Client: What surface does this nanobody cover on the proteinase propeptide from Moniliophthora roreri?

Target: MSDSYIVTFREGVDITPYIEEVNNNGGQVTHIFTTVLNGFSAIIPSGFVPVLQELGADDGILIEEDGIVTIT

Starting nanobody: QVQLVESGGGLVQPGGSLRLSCAASGFTFSNSLMSWVRQAPGEGFEWVSSILRDGEIYDGDSAKGRFTTSRDDAKNTLYLQMSNLQPEDTGVYYCATVIRRSGGPKTLSWGQGTQVTVSS

In silico complex, binder last:
């Protein structure tokens, strides 16, 4: 099961390694934020979400579901 | 030194079952998230499941209804019970965990993998 997430980090953190981890482990980064937020949005496999949380714990990672924006 | 050693793979017919084991050492297993990951030839990694230290399980799409992940903290061992195996389940199955090196970042650590082949 894969859902969309917003992934953010403490200011100044180099997020490129996390983008690579997501893309290399079955996910898909959909937007990279360039303004107020230091982070990205991504589709992430459910089994990988807790792994990403652990990987980024020292960098202030915050992973939140991006809610369903497409309702028909 | 962190070591993860997978075992239990083999050749099985479609519909068959296998139980994979991952023996872990060199870190505090009971305080660690553990995962099963698989890779088919020529493809990327697919996260099969993760199990938290409290036993909560996050299953990937491939595991739903067919695979059961468990851990035995007294034996430092992670298990994957696979049932109703199909040719699409063929691949190398790895166990993985996140390890903090002293003074360094958390990184993924992987075992060598165990081959599962589903063929008639």
């Amino acid at each position: 099961m894969s859902d969309s997430y917003i992934v953010t980090f403490r200011e100044g953190v180099d997020i490129t390694p996390y983008i690579e981890e997501v893309n290399n482990n079955g996910g898909q980064v959909t937007h990279i934020f360039t303004t107020v937020l230091n982070g990205f949005s991504a589709i992430i496999p459910s089994g990988f979400v807790p792994v990403l949380q652990e990987l980024g714990a020292d960098d202030g990672i915050l992973i939140e579901e991006d809610g369903i924006v497409t309702i028909t | 030194q962190v070591q993860l050693v997978e075992s239990g793979g083999g050749l099985v017919q479609p519909g068959g079952s296998l139980r994979l084991s991952c023996a872990a050492s060199g870190f505090t297993f009971s305080n660690s998230l553990m995962s099963w990951v698989r890779q088919a030839p020529g493809e990327g990694f697919e996260w099969v499941s993760s199990i938290l230290r409290d036993g909560e399980i996050y299953d990937g799409d491939s595991a739903k209804g067919r695979f059961t992940t468990s851990r035995d903290d007294a034996k430092n061992t992670l298990y994957l019970q696979m049932s109703n195996l199909q040719p699409e389940d063929t691949g190398v199955y790895y166990c993985a965990t996140v390890i903090r090196r002293s003074g360094g970042p958390k990184t993924l650590s992987w075992g060598q993998g165990t081959q599962v082949t589903v063929s008639s």

Consultant: Mainly a helix, including G47, P50, V51, E54 and L55, plus the loop residues M1, N25 and D58. Numbering is sequential along each chain, without an antibody scheme. Every structure and outcome here comes from computed predictions, not measurement. Each design mutates the best nanobody so far, the incumbent.

Client: Take L33→S, S50→F and L108→F. The leucines touch target V51, L33 also meets P50, and S50 hydrogen-bonds to the target's G47 backbone. Does this improve predicted binding?

Consultant: No, it is a large regression. The nanobody cannot be placed reliably, and no single mutation can be blamed.

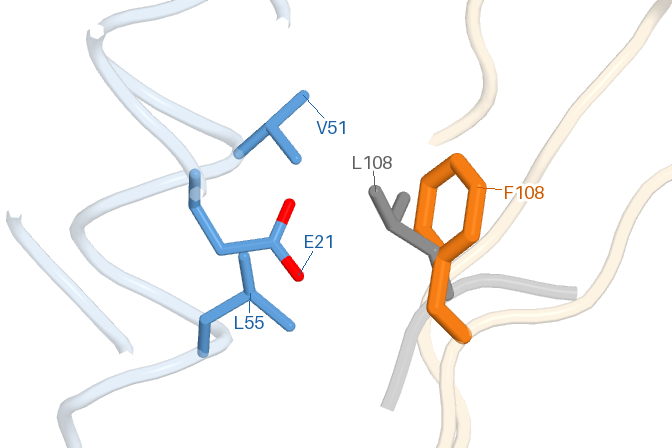
L108→F overlaid on the incumbent's pose, with the old side chain gray, the new one orange, and target E21, V51 and L55 blue. Only one of the repeated predictions is pictured each time, with dashes for its possible hydrogen bonds; some don't hold up in repeat predictions, and the text doesn't count them.

Client: Is L108→I alone, at that CDR3 contact with target V51, an improvement or a regression?

Consultant: A predicted improvement, so it is carried forward. Isoleucine keeps V51 and adds target L55, suggesting that its branching fits this hydrophobic patch better.

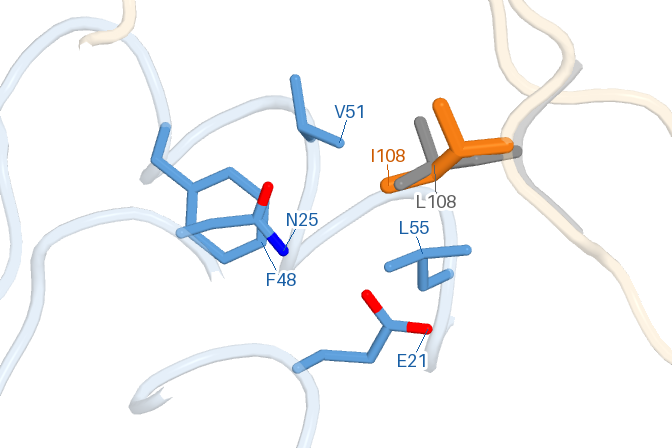
L108→I beside target E21, N25, F48, V51 and L55.

Client: K106 in CDR3 forms a salt bridge with target E54. What's K106→L likely to do to binding?

Consultant: Likely diminish it greatly. No dependable binding geometry emerges, perhaps because leucine cannot replace the charge pairing.

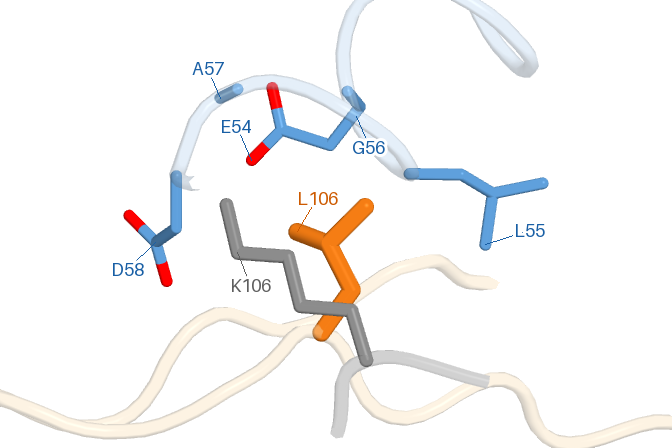
K106→L overlaid on the incumbent's pose, near target E54, L55 and D58.

Client: L52 in CDR2 rests on target P50, and I108 on target V51 and L55. Would L52→A with I108→L outcompete the incumbent?

Consultant: No, it is predicted to lose. Alanine makes no lasting contact and leucine gives up L55; either loss of packing could matter.

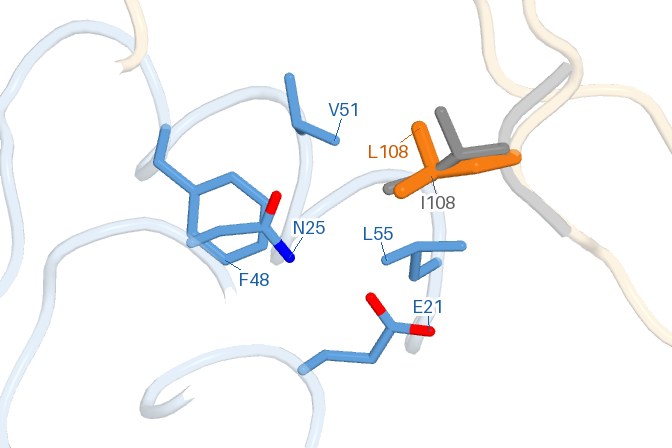
I108→L beside target F48, V51 and L55.

Client: V98 in CDR3 lies against target E54 and L55, while K106 pairs with E54. Summarise the consequence of V98→Y with K106→Y.

Consultant: Sharply reduced predicted binding. The placement is uncertain, but lost charge and added bulk are both plausible causes.

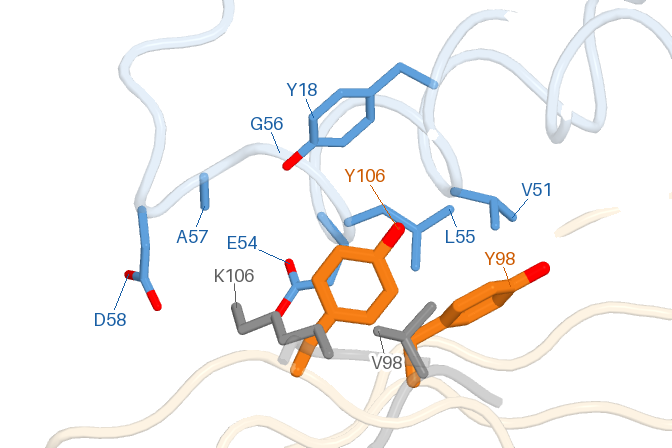
V98→Y and K106→Y overlaid on the incumbent's pose, near target V51, E54, L55 and D58.

Client: Y58 in CDR2 touches target P50, K106 pairs with target E54, and T107 in CDR3 grazes target L55. Do Y58→T, K106→F and T107→Y improve binding?

Consultant: No, a large regression is predicted. T58 meets target S46 and P50, F106 lies on target L55 and D58, and Y107 stays marginal. The E54 salt bridge disappears, as does binder R100's bridge to D58, which may explain the drop.

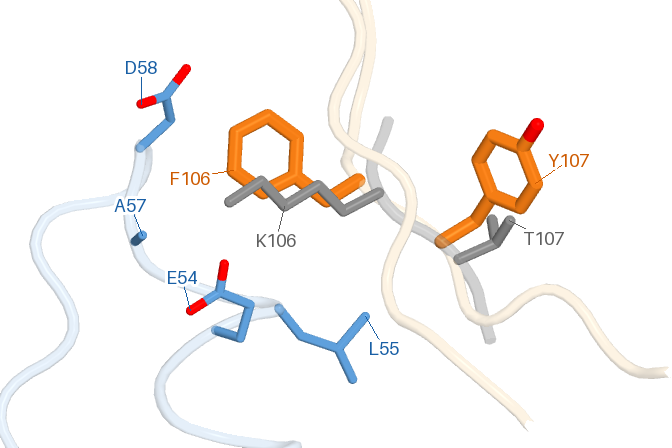
K106→F and T107→Y beside target E54, L55, A57 and D58.

Client: Is V98→I, where valine touches target E54 and L55, an improvement or a regression?

Consultant: A predicted regression. Isoleucine keeps both and adds target V51, so the contacts don't explain it; space may be tight.

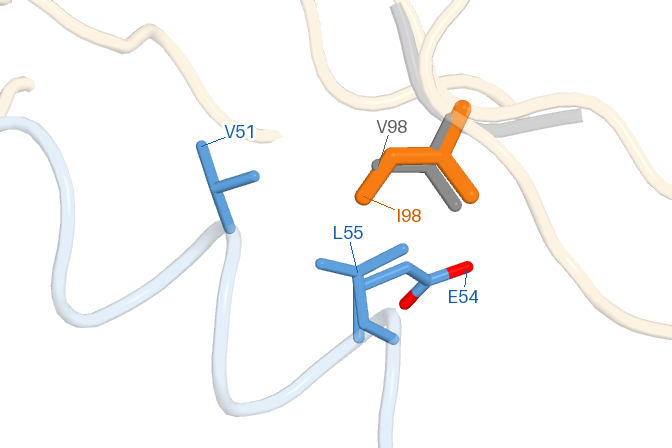
V98→I beside target V51, E54 and L55.

Client: In CDR3, R100 pairs with target D58 and K106 with target E54. What are R100→K and K106→R likely to do?

Consultant: Likely enhance binding; this becomes the incumbent. K100 retains its bridge, while R106 bridges both acids and lies against target L55, A57 and D58. Arginine's broad charged group probably helps span them, though neither mutation is isolated.

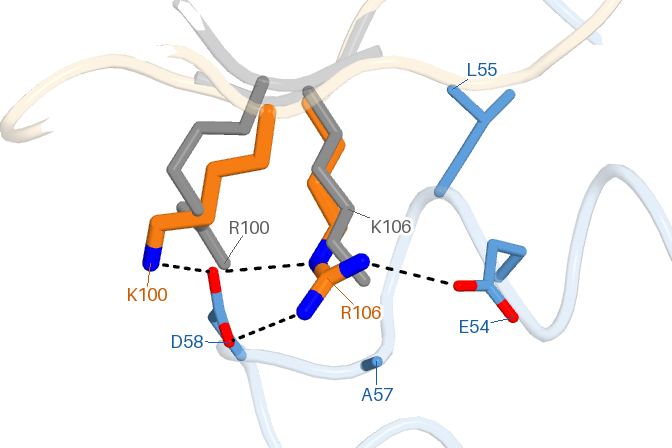
K106→R and R100→K beside target E54, L55, A57 and D58.

Client: Would Y58→Q, replacing the ring against target P50, outcompete the incumbent?

Consultant: No, it is expected to lose. Glutamine still touches P50, but an aromatic face probably suits the proline ring better.

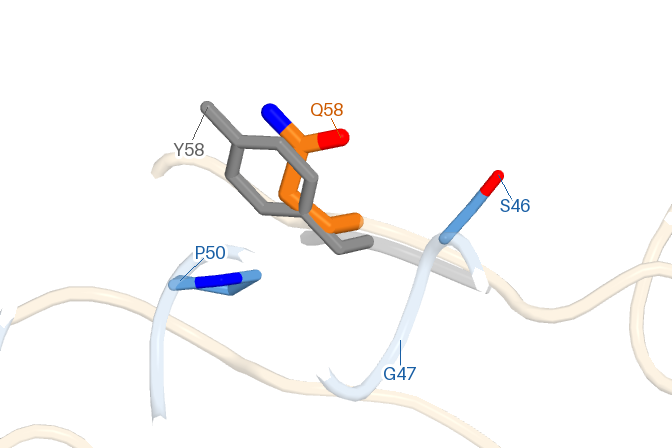
Y58→Q beside target S46, G47 and P50.

Client: Summarise R106→V, which replaces the arginine bridging target E54 and D58.

Consultant: Much weaker predicted binding. Valine retains only the contact with target L55; being short and uncharged, it presumably cannot compensate for the lost bridges.

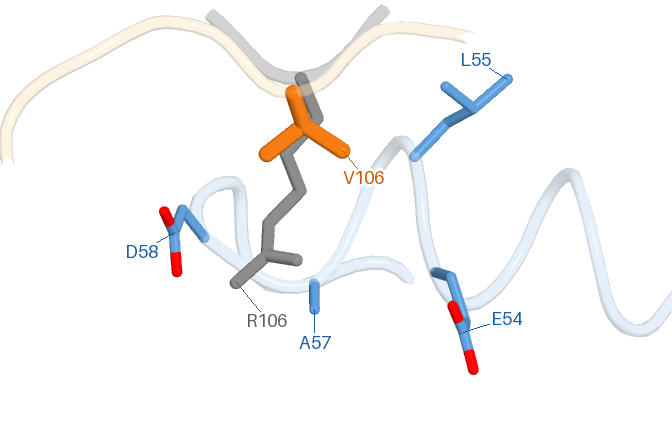
R106→V beside target E54, L55, A57 and D58.

Client: T107 only brushes target L55. Does T107→Y alone improve binding?

Consultant: No, predicted binding is neither better nor worse, and threonine stays. Tyrosine also just skims L55, suggesting a peripheral position.

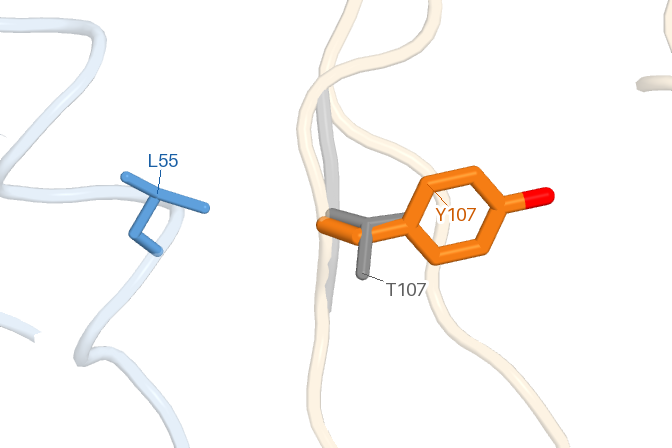
T107→Y beside target L55.

Client: In CDR2, S50 bonds to the target's G47 backbone and D59 grazes target S46; R106 holds both target acids. Is S50→G with D59→N and R106→F an improvement or a regression?

Consultant: A large predicted regression, with no trustworthy pose. Losing the charge at 106 fits earlier results, but losing serine's hydroxyl could also contribute.

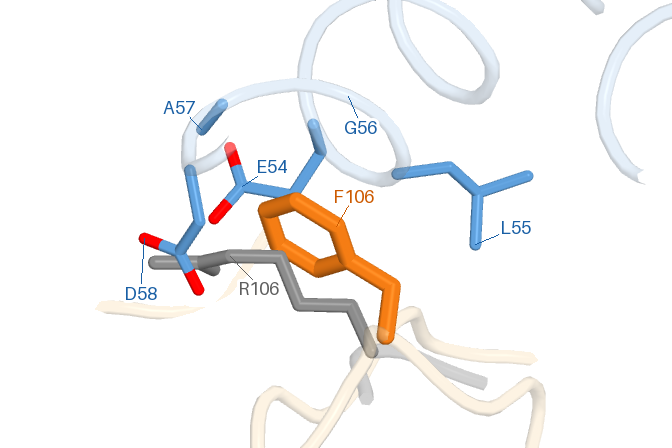
R106→F overlaid on the incumbent's pose, near target E54, L55 and D58.

Client: L52 touches target P50, D59 skims target S46, and K100 pairs with target D58. What are L52→M, D59→T and K100→H likely to do?

Consultant: Likely diminish binding. M52 keeps P50 and T59 gains a backbone hydrogen bond with S46, but H100 only hydrogen-bonds to D58. Losing that salt bridge to a mostly neutral histidine may outweigh the gain.

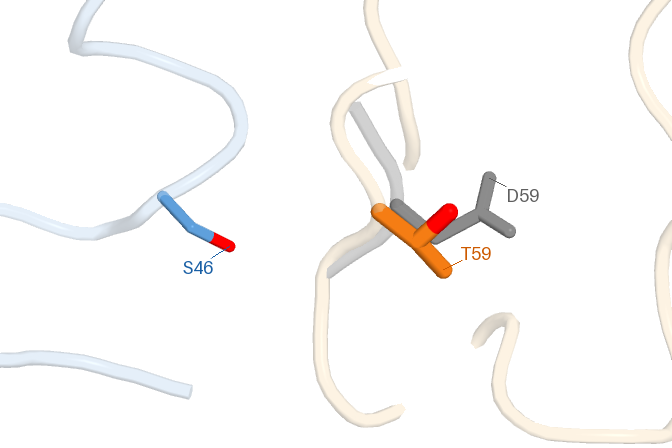
D59→T beside target S46.

Client: V98 sits against target E54 and L55, and R106 bridges target E54 and D58. Would V98→D with R106→G outcompete the incumbent?

Consultant: No, it is predicted to lose badly. Its position on the target is unresolved, but adding an acid and removing a base near E54 plausibly creates repulsion.

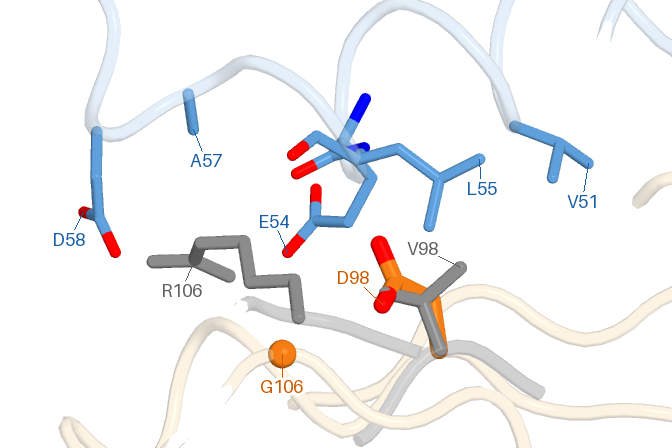
R106→G and V98→D overlaid on the incumbent's pose, near target V51, E54, L55 and D58.

Client: Summarise D59→Q, V98→I and T107→W. D59 and T107 lightly touch target S46 and L55 respectively, while V98 contacts target E54 and L55.

Consultant: Reduced predicted binding. Q59 grazes target S46 and G47, W107 remains marginal, I98 adds target V51, and binder R106 gains a hydrogen bond to E54's backbone. These gains don't explain the decline, though it matches V98→I alone.

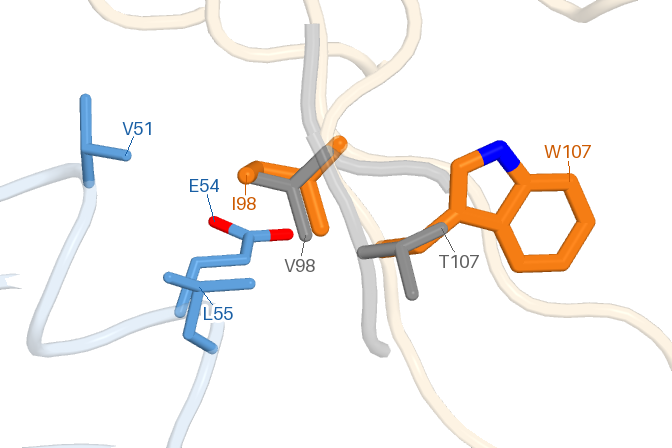
V98→I and T107→W beside target V51, E54 and L55.

Client: L33 in CDR1 touches target P50 and V51, L52 also meets P50, and T107 grazes target L55. Do L33→V, L52→K and T107→S improve binding?

Consultant: Yes, an improvement is predicted, and all three are kept. V33 touches target P50 and E54, K52 retains P50, S107 remains marginal, and binder V98 now reaches V51. A smaller residue at 33 may let the helix settle differently, but the credit cannot be divided.

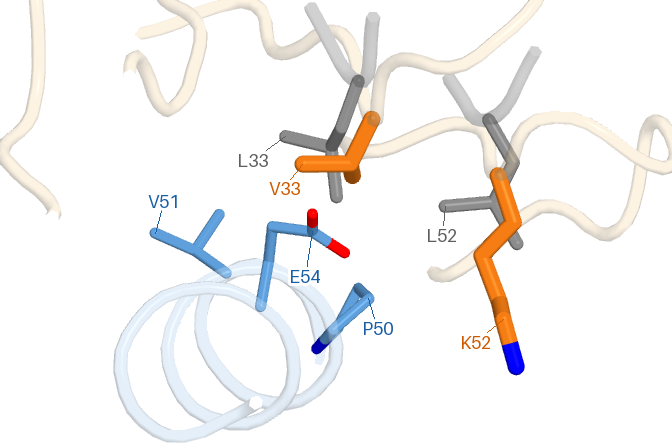
L33→V and L52→K beside target P50, V51 and E54.

Client: Which design is best overall?

Consultant: That one, carrying L33→V, L52→K, R100→K, K106→R, T107→S and L108→I. Its predicted binding is far better than the starting nanobody's, with moderate confidence in the modelled interface.

Final nanobody: QVQLVESGGGLVQPGGSLRLSCAASGFTFSNSVMSWVRQAPGEGFEWVSSIKRDGEIYDGDSAKGRFTTSRDDAKNTLYLQMSNLQPEDTGVYYCATVIKRSGGPRSISWGQGTQVTVSS

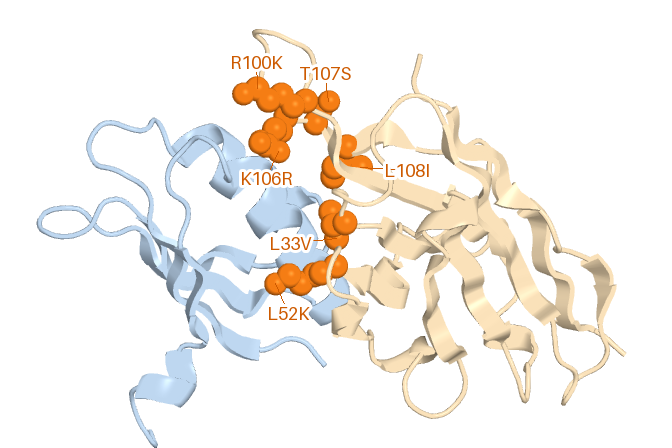
The final complex, with the target pale blue, the binder pale orange and side chains that differ from the start as orange spheres.

Client: So what does this target want from a binder?

Consultant: The predictions favor positive charges facing target E54 and D58, with arginine at binder 106 and lysine at 100 the best pairing seen. Over target V51 and L55, they favor branched hydrophobic residues of a particular size: valine at 98 and isoleucine at 108. Around target P50, they favor tyrosine at binder 58, accompanied by V33 and K52.

The binder's W47, S50 and D61 keep modelled hydrogen bonds to target N25, G47 and M1 respectively, though their individual importance is untested. Binder position 107 looks tolerant.

The predictions argue against enlarging residue 98 or swapping the ring at 58 for glutamine. Above all, they disfavor an uncharged residue at 106: every design with one fares far worse.